The starting design was an 80-residue minibinder, modelled against a WYL domain-containing protein from Nocardia with one strand paired to a target strand and a helix lying alongside.

Target sequence: MSEAAMRLAKVYDGRDAAGRPVVSRPALNPPLREPLLAYLAAAPVVLAARSRAEDEFAPGERDVPLTYHTDGTWIWAGSVPHYLRKHDLAPDPALVRHIVARGFRLAEVDEAAKDRAVAVITGP

Starting binder: QPLDPDAGRKILPPGMAEVRVPSNSTKEQIRKIVKFMIKEYGGNPKRVRVFDYEPPSDEKYPKADIPVKDLDSGNFKVRQ

This is the structural model for those sequences.
Amino acid sequence: MSEAAMRLAKVYDGRDAAGRPVVSRPALNPPLREPLLAYLAAAPVVLAARSRAEDEFAPGERDVPLTYHTDGTWIWAGSVPHYLRKHDLAPDPALVRHIVARGFRLAEVDEAAKDRAVAVITGP
Amino acid sequence: QPLDPDAGRKILPPGMAEVRVPSNSTKEQIRKIVKFMIKEYGGNPKRVRVFDYEPPSDEKYPKADIPVKDLDSGNFKVRQ
């Protein structure tokens, strides 16, 4: 089952006509914030850049980590926990449901799962 | 204040990006990863240095040093 296709979390829900990110999600239930931040930070990194990206919700601020993480089932950009911490941006609701369903327990991630995550991130 | 895992290292020259990849990445995988990460970086770098993301014994010697104009052609070398 851990070899099934992995899902890449959406950072935001689209872009408007000006190219700005659009977020169309319920507000995160406040008690979930700290457990989610801990879970999202603890998962292994599978790709990284040394540079920081511009914060798309605070233009001119260049503090967004350029990392990708996996728990063996899902993949998320380091911007996901960064935007949750800085802007209270709820993560992709499907990712949140997944983490809640696992009880915030991070499974071991083997090297094959990390390789699959990189393949998903980079595409065909 | 978030910890930058690269705190204390030199600031990258303008137009330079650095990407860390799995140590077992092939040249084609590196090409795809670099193309992807440049899009995420957003600063239109002209040159990318590639390192293994495992501990930093090779910080002086990049796995690849790639002009962005040569990514599609594959006209770059990967060090073993």
């Amino acid at each position: 089952m851990s070899e099934a296709a992995m899902r890449l979390a959406k950072v935001y829900d689209g872009r408007d006509a000006a190219g700005r990110p659009v977020v169309s999600r319920p507000a995160l239930n406040p008690p979930l914030r700290e457990p989610l931040l801990a879970y999202l930070a603890a998962a292994p990194v599978v790709l990284a850049a040394r540079s920081r990206a511009e914060d798309e919700f605070a233009p001119g601020e260049r503090d967004v980590p350029l990392t990708y993480h996996t728990d063996g089932t899902w993949i998320w950009a380091g911007s996901v926990p960064h935007y949750l911490r800085k802007h209270d941006l709820a993560p992709d609701p499907a990712l949140v449901r997944h983490i809640v369903a696992r009880g915030f327990r991070l499974a071991e991630v083997d090297e094959a799962a990390k390789d699959r995550a990189v393949a998903v991130i980079t595409g065909p | 204040q978030p910890l930058d895992p690269d705190a204390g290292r030199k600031i990258l020259p303008p137009g330079m990006a650095e990407v860390r990849v799995p140590s077992n990445s092939t040249k084609e995988q590196i090409r795809k990863i670099v193309k992807f990460m440049i899009k995420e970086y957003g600063g239109n770098p002209k040159r990318v240095r590639v390192f293994d993301y495992e501990p930093p014994s090779d910080e002086k010697y990049p796995k690849a040093d790639i002009p962005v104009k040569d990514l599609d052609s594959g006209n770059f070398k990967v060090r073993q």

Binder strand residues E18 and R20 made backbone hydrogen bonds with target R50 and A48, respectively. On the binder's first helix, I33, F36 and M37 covered a largely nonpolar patch that included target L47, A49, Y68, V118 and I121. From the binder's loops, D4 formed a salt bridge with target R52, and E59 another with target R50.

All structures and binding effects described here were computed, not measured. Each round made one binder mutation in the parent, the best design up to that point.

In round 1, E59K yielded a binder predicted to grip the target about as firmly as the parent. Reversing this loop charge removed the salt bridge to target R50, and the lysine found no lasting partner. Binder K10 and L12 picked up contacts with that arginine, which may have compensated. The parent was kept.

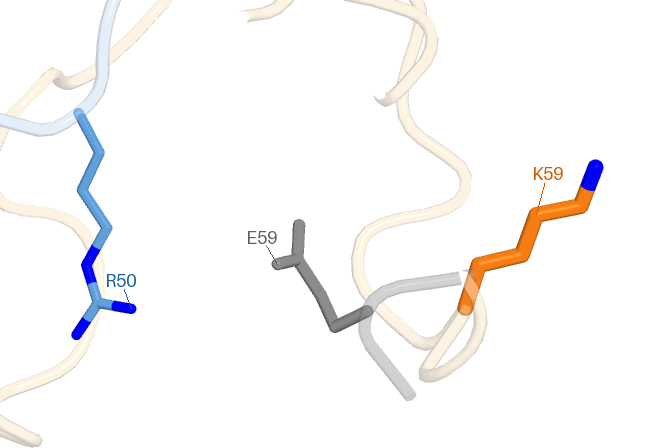
E59K beside target R50, with the old side chain in gray, the new one in orange and the target in blue. Dashes in these pictures mark polar contacts in a single prediction; the discussion ignores those that don't recur across predictions.

With R9L in round 2, predicted affinity fell. The loop arginine had rested against target R50 despite their shared positive charge. Leucine removed that charge, but the variant could not be placed reliably on the target, so the cause of the loss remained unclear.

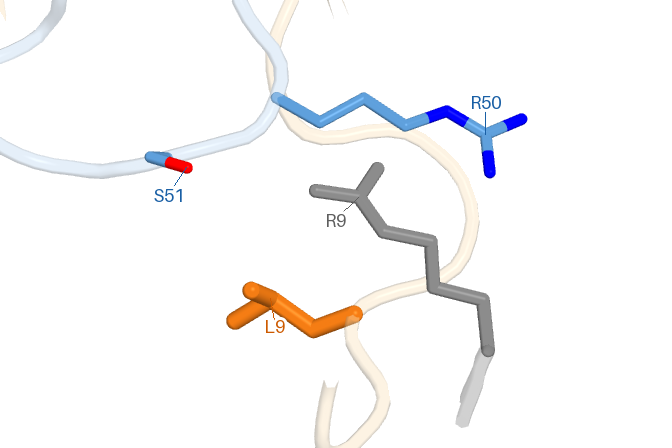
R9L laid onto the parent's pose, with target R50 and S51.

Round 3 tested I33N, and modelled affinity worsened. From the helix, isoleucine had nestled against target L47, V118 and T122. The variant had no dependable binding pose, probably because a polar amide is costly to bury among such nonpolar surfaces.

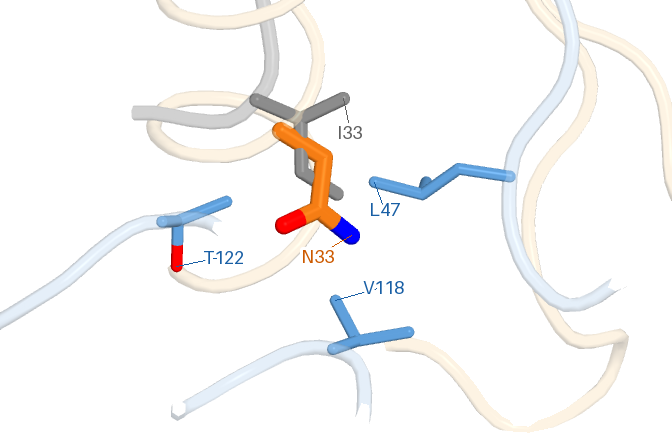
I33N with target L47, V118 and T122.

R20H, in round 4, gave a binder expected to hold on about as well as the parent. Histidine preserved the strand's backbone hydrogen bond to target A48, but lost both the packing on that residue and the like-charge approach to target R50. Binder D6 and E54 gained salt bridges to target R52 and K114, respectively, with no net benefit, and the mutation was dropped.

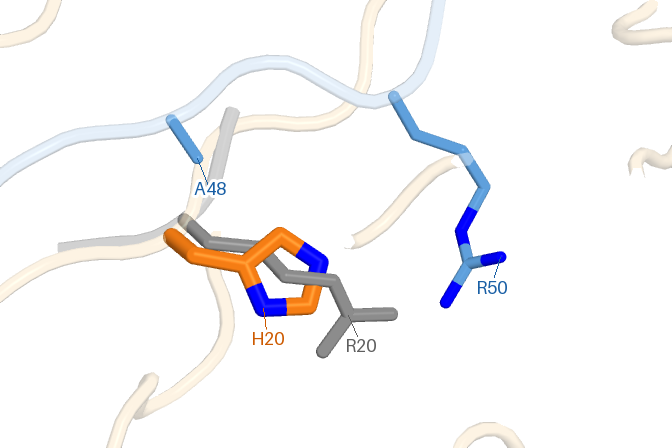
R20H with target A48 and R50.

With E59Y in round 5, computed affinity stayed about where it was. The salt bridge to target R50 disappeared again, and tyrosine made no stable contact. No other contacts appeared this time, suggesting that the bridge had contributed little. The parent stood.

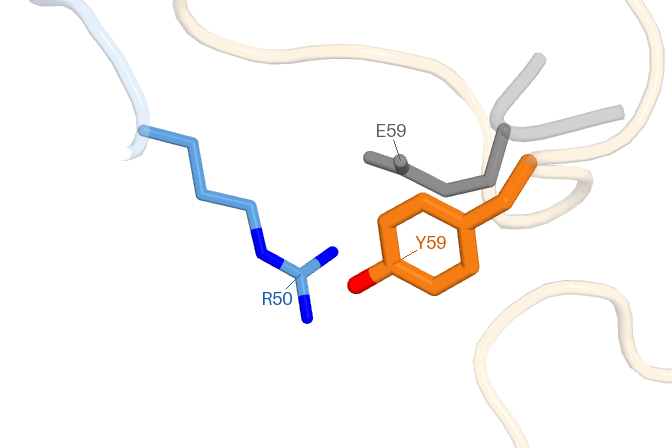
E59Y near target R50.

Round 6 introduced D6E, and predicted affinity declined. This loop aspartate had no persistent target contact in the parent, and the variant gave no trustworthy pose. The contacts did not explain why a slightly longer side chain of the same charge mattered.

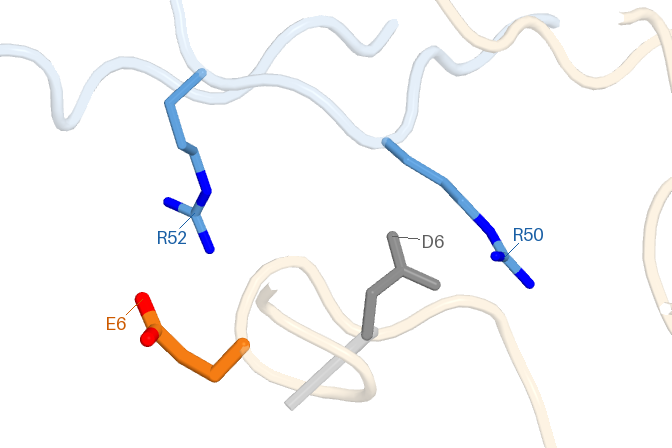
D6E superimposed on the parent's pose, with target R50 and R52.

In round 7, R9Y produced a binder predicted to grip far less firmly than the parent. Arginine had lain against target R50, whereas the tyrosine variant's placement was uncertain. Since both an aliphatic and an aromatic replacement lost ground, the loop may depend on arginine's flexible reach or its charge.

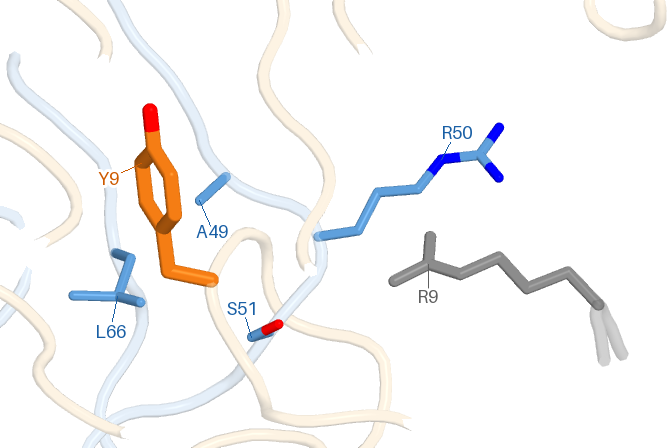
R9Y laid onto the parent's pose, with target A49, R50, S51 and L66.

With F36N in round 8, modelled affinity dropped. The phenylalanine ring had extended from the helix to target Y68 and I121, and without it no convincing complex emerged. A small polar side chain presumably could not replace that broad hydrophobic contact.

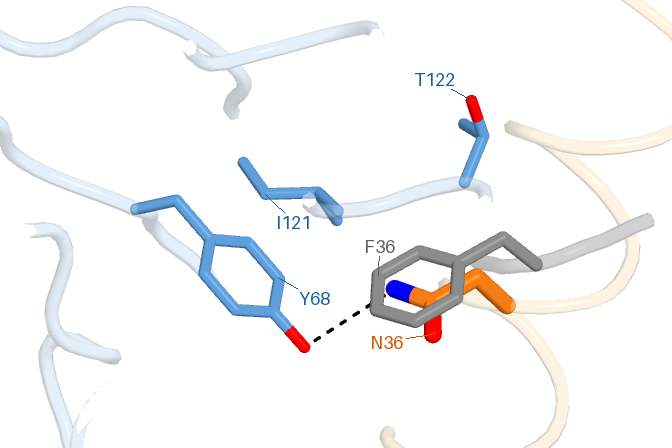
F36N with target Y68, I121 and T122.

Round 9 tried E59Q, and predicted affinity was essentially maintained. The neutral amide gave up the salt bridge to target R50, while binder K10 and L12 engaged that residue and binder E54 paired with target K114. Position 59 appeared indifferent to charge, and the parent was retained.

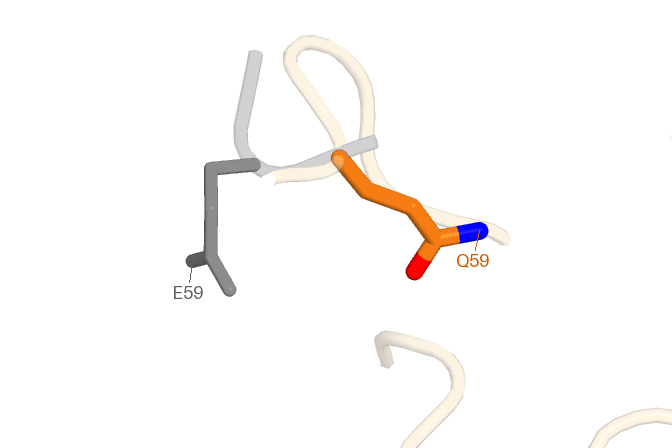
E59Q, with the parent binder laid onto the variant's pose.

Y53D, in round 10, left a binder whose computed grip roughly matched the parent's. The loop tyrosine had leaned on target V46, whereas aspartate held no steady contact. The tyrosine's packing therefore seemed to be worth little. The mutation was not carried forward.

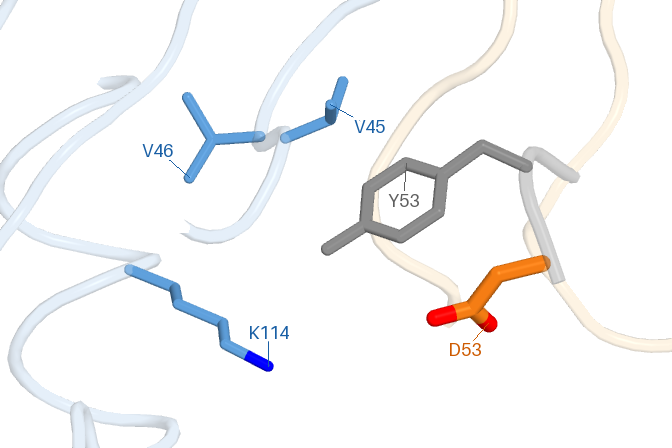
Y53D with target V45, V46 and K114.

With D4A in round 11, expected affinity fell. The loop aspartate had both touched target R52 and formed a salt bridge with it. Alanine cannot supply that charge pairing, which may be why the variant lacked a well-defined pose.

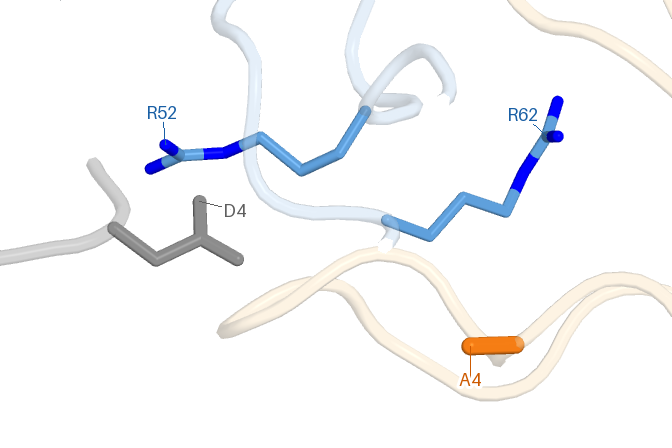
D4A overlaid on the parent's pose, with target R52 and R62.

Round 12 tested M37V, and predicted affinity worsened sharply. Methionine had stretched from the helix to target A48, A49 and Y68, while the variant could not be positioned with confidence. Valine is also hydrophobic, so its shorter reach, or a branched shape less suited to helices, was the likelier cause.

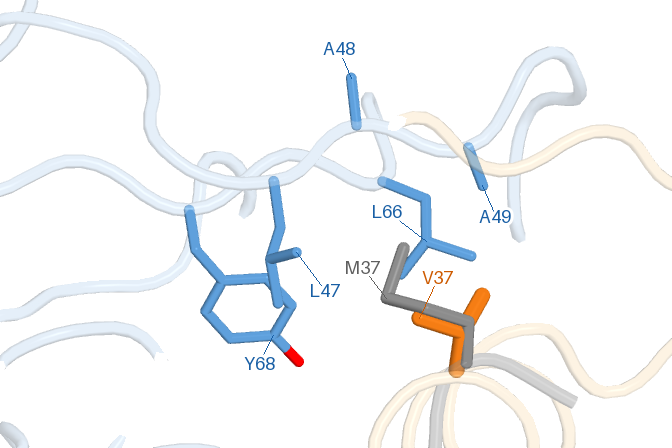
M37V with target L47, A48, A49, L66 and Y68.

In round 13, R20F yielded a binder predicted to grip far more firmly than the parent. Phenylalanine kept the backbone hydrogen bond to target A48 and spread its packing across target A48, A49 and R50, without placing a positive charge beside that arginine. Binder D6 also gained a salt bridge to target R52. Histidine had brought the same bridge and charge relief without a gain, so the wider packing probably made the difference. This variant became the parent.

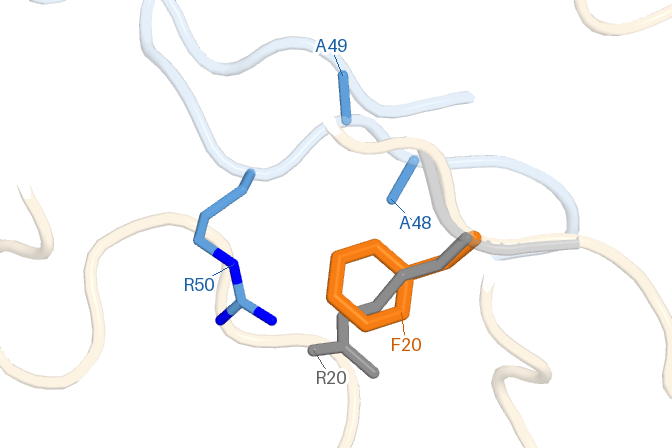
R20F with target A48, A49 and R50.

With Y53I in round 14, modelled affinity rose. Where tyrosine had met only target V46, isoleucine lay against target V45, V46 and L47, and binder N24 gained a hydrogen bond to target D115. A branched aliphatic group seemed to fit this nonpolar stretch better than tyrosine or aspartate. Y53I joined R20F in the parent.

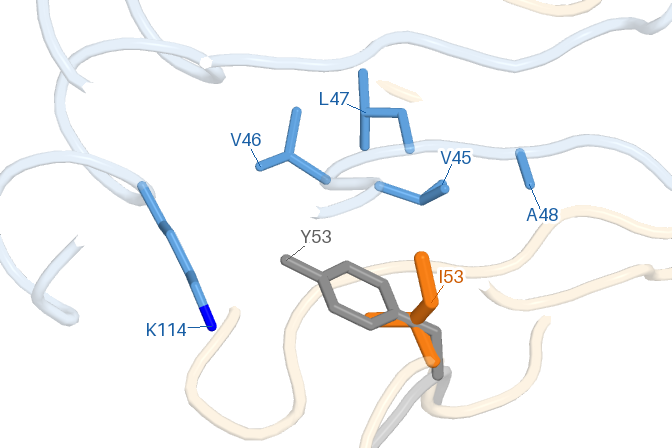
Y53I with target V45, V46, L47, A48 and K114.

Round 15 introduced P2I, and predicted affinity held about level. The proline, near the binder's N-terminus, had no consistent target contact, and isoleucine only grazed target V45. The hydrogen bond from binder N24 to target D115 was lost, and the parent stayed unchanged.

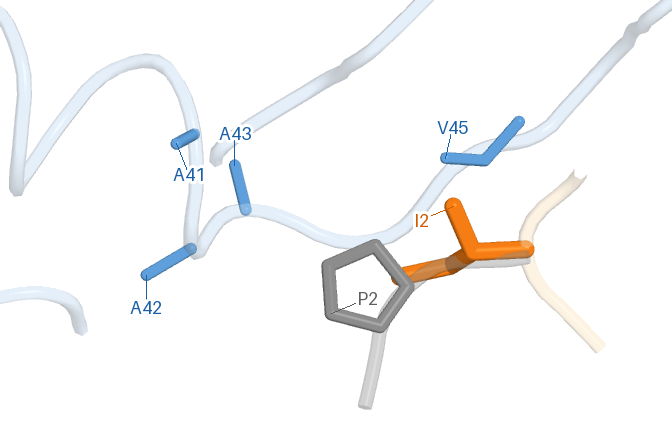
P2I with target A41, A42, A43 and V45.

P5Y, in round 16, gave a binder expected to hold the target about as firmly as the parent. This loop position traded proline's contact with target A49 for tyrosine's with target V45, A48 and T67, while binder Y41 lost its packing against target L66. These changes may have cancelled out, and proline was kept.

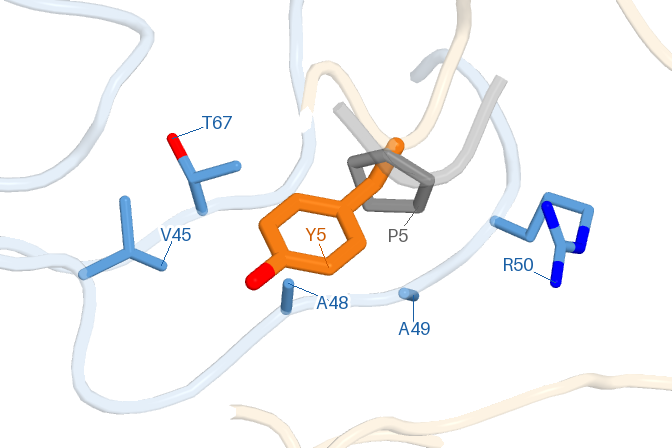
P5Y with target V45, A48, A49, R50 and T67.

With G42L in round 17, computed affinity rose. The glycine, in the loop just after the helix, had made no stable contact, and leucine only brushed target A49 and L66. Nearby, binder Y41 gained packing and a hydrogen bond with target Y68 while leaving target S51. Binder E40 lost its hydrogen bond to target Y68, and binder M37 its contact with target A48. The benefit may have come more from this rearrangement than from leucine's own light contacts. G42L was carried forward.

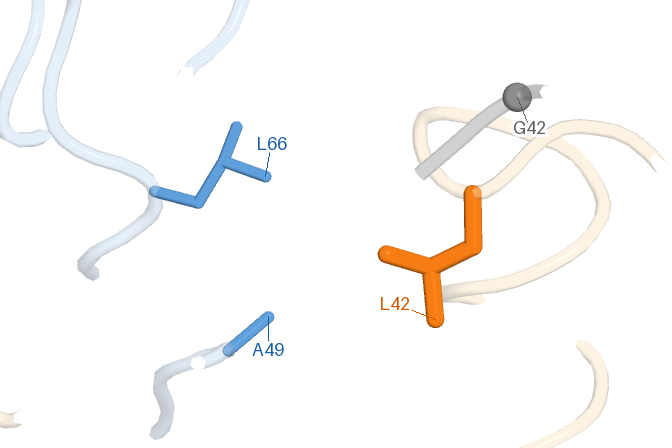
G42L with target A49 and L66, the parent binder laid onto the variant's pose.

The best design overall combined R20F, Y53I and G42L. It was predicted to bind far better than the start, and its interface was modelled with confidence.

Final binder: QPLDPDAGRKILPPGMAEVFVPSNSTKEQIRKIVKFMIKEYLGNPKRVRVFDIEPPSDEKYPKADIPVKDLDSGNFKVRQ

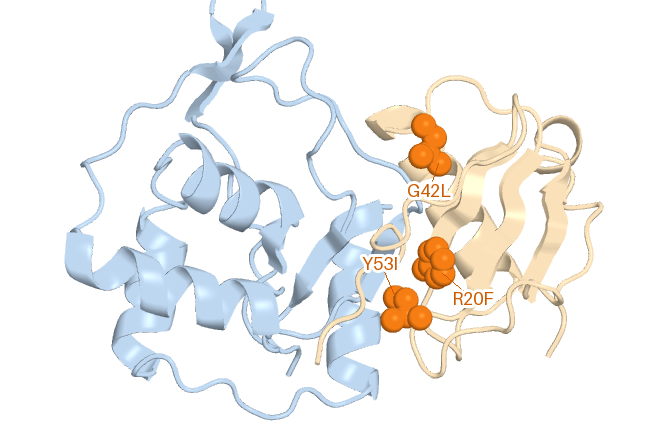
The final complex, with the target in pale blue, the binder in pale orange and the side chains that differ from the start as orange spheres.

Taken together, the predictions favored a binder that pairs its strand with target A48 and R50 through the backbone at positions 20 and 18, and surrounds that pairing with hydrophobic side chains. Phenylalanine served best at binder position 20, and isoleucine at 53 against target V45 to L47. On the helix, the preference was for nonpolar I33, aromatic F36 and long, flexible M37, with Y41 against target Y68 and leucine following at 42. In the binder's N-terminal loop, the predictions favored keeping R9 along with D4 and D6, both aspartates pairing with target R52 in the final model.

Binder positions 2, 5 and 59 tolerated the replacements tried but gained nothing from them. The changes to avoid, on these predictions, were small polar residues at 33 or 36, a short branched residue at 37, loss of the acid at 4, a longer acid at 6, and leucine or tyrosine at 9.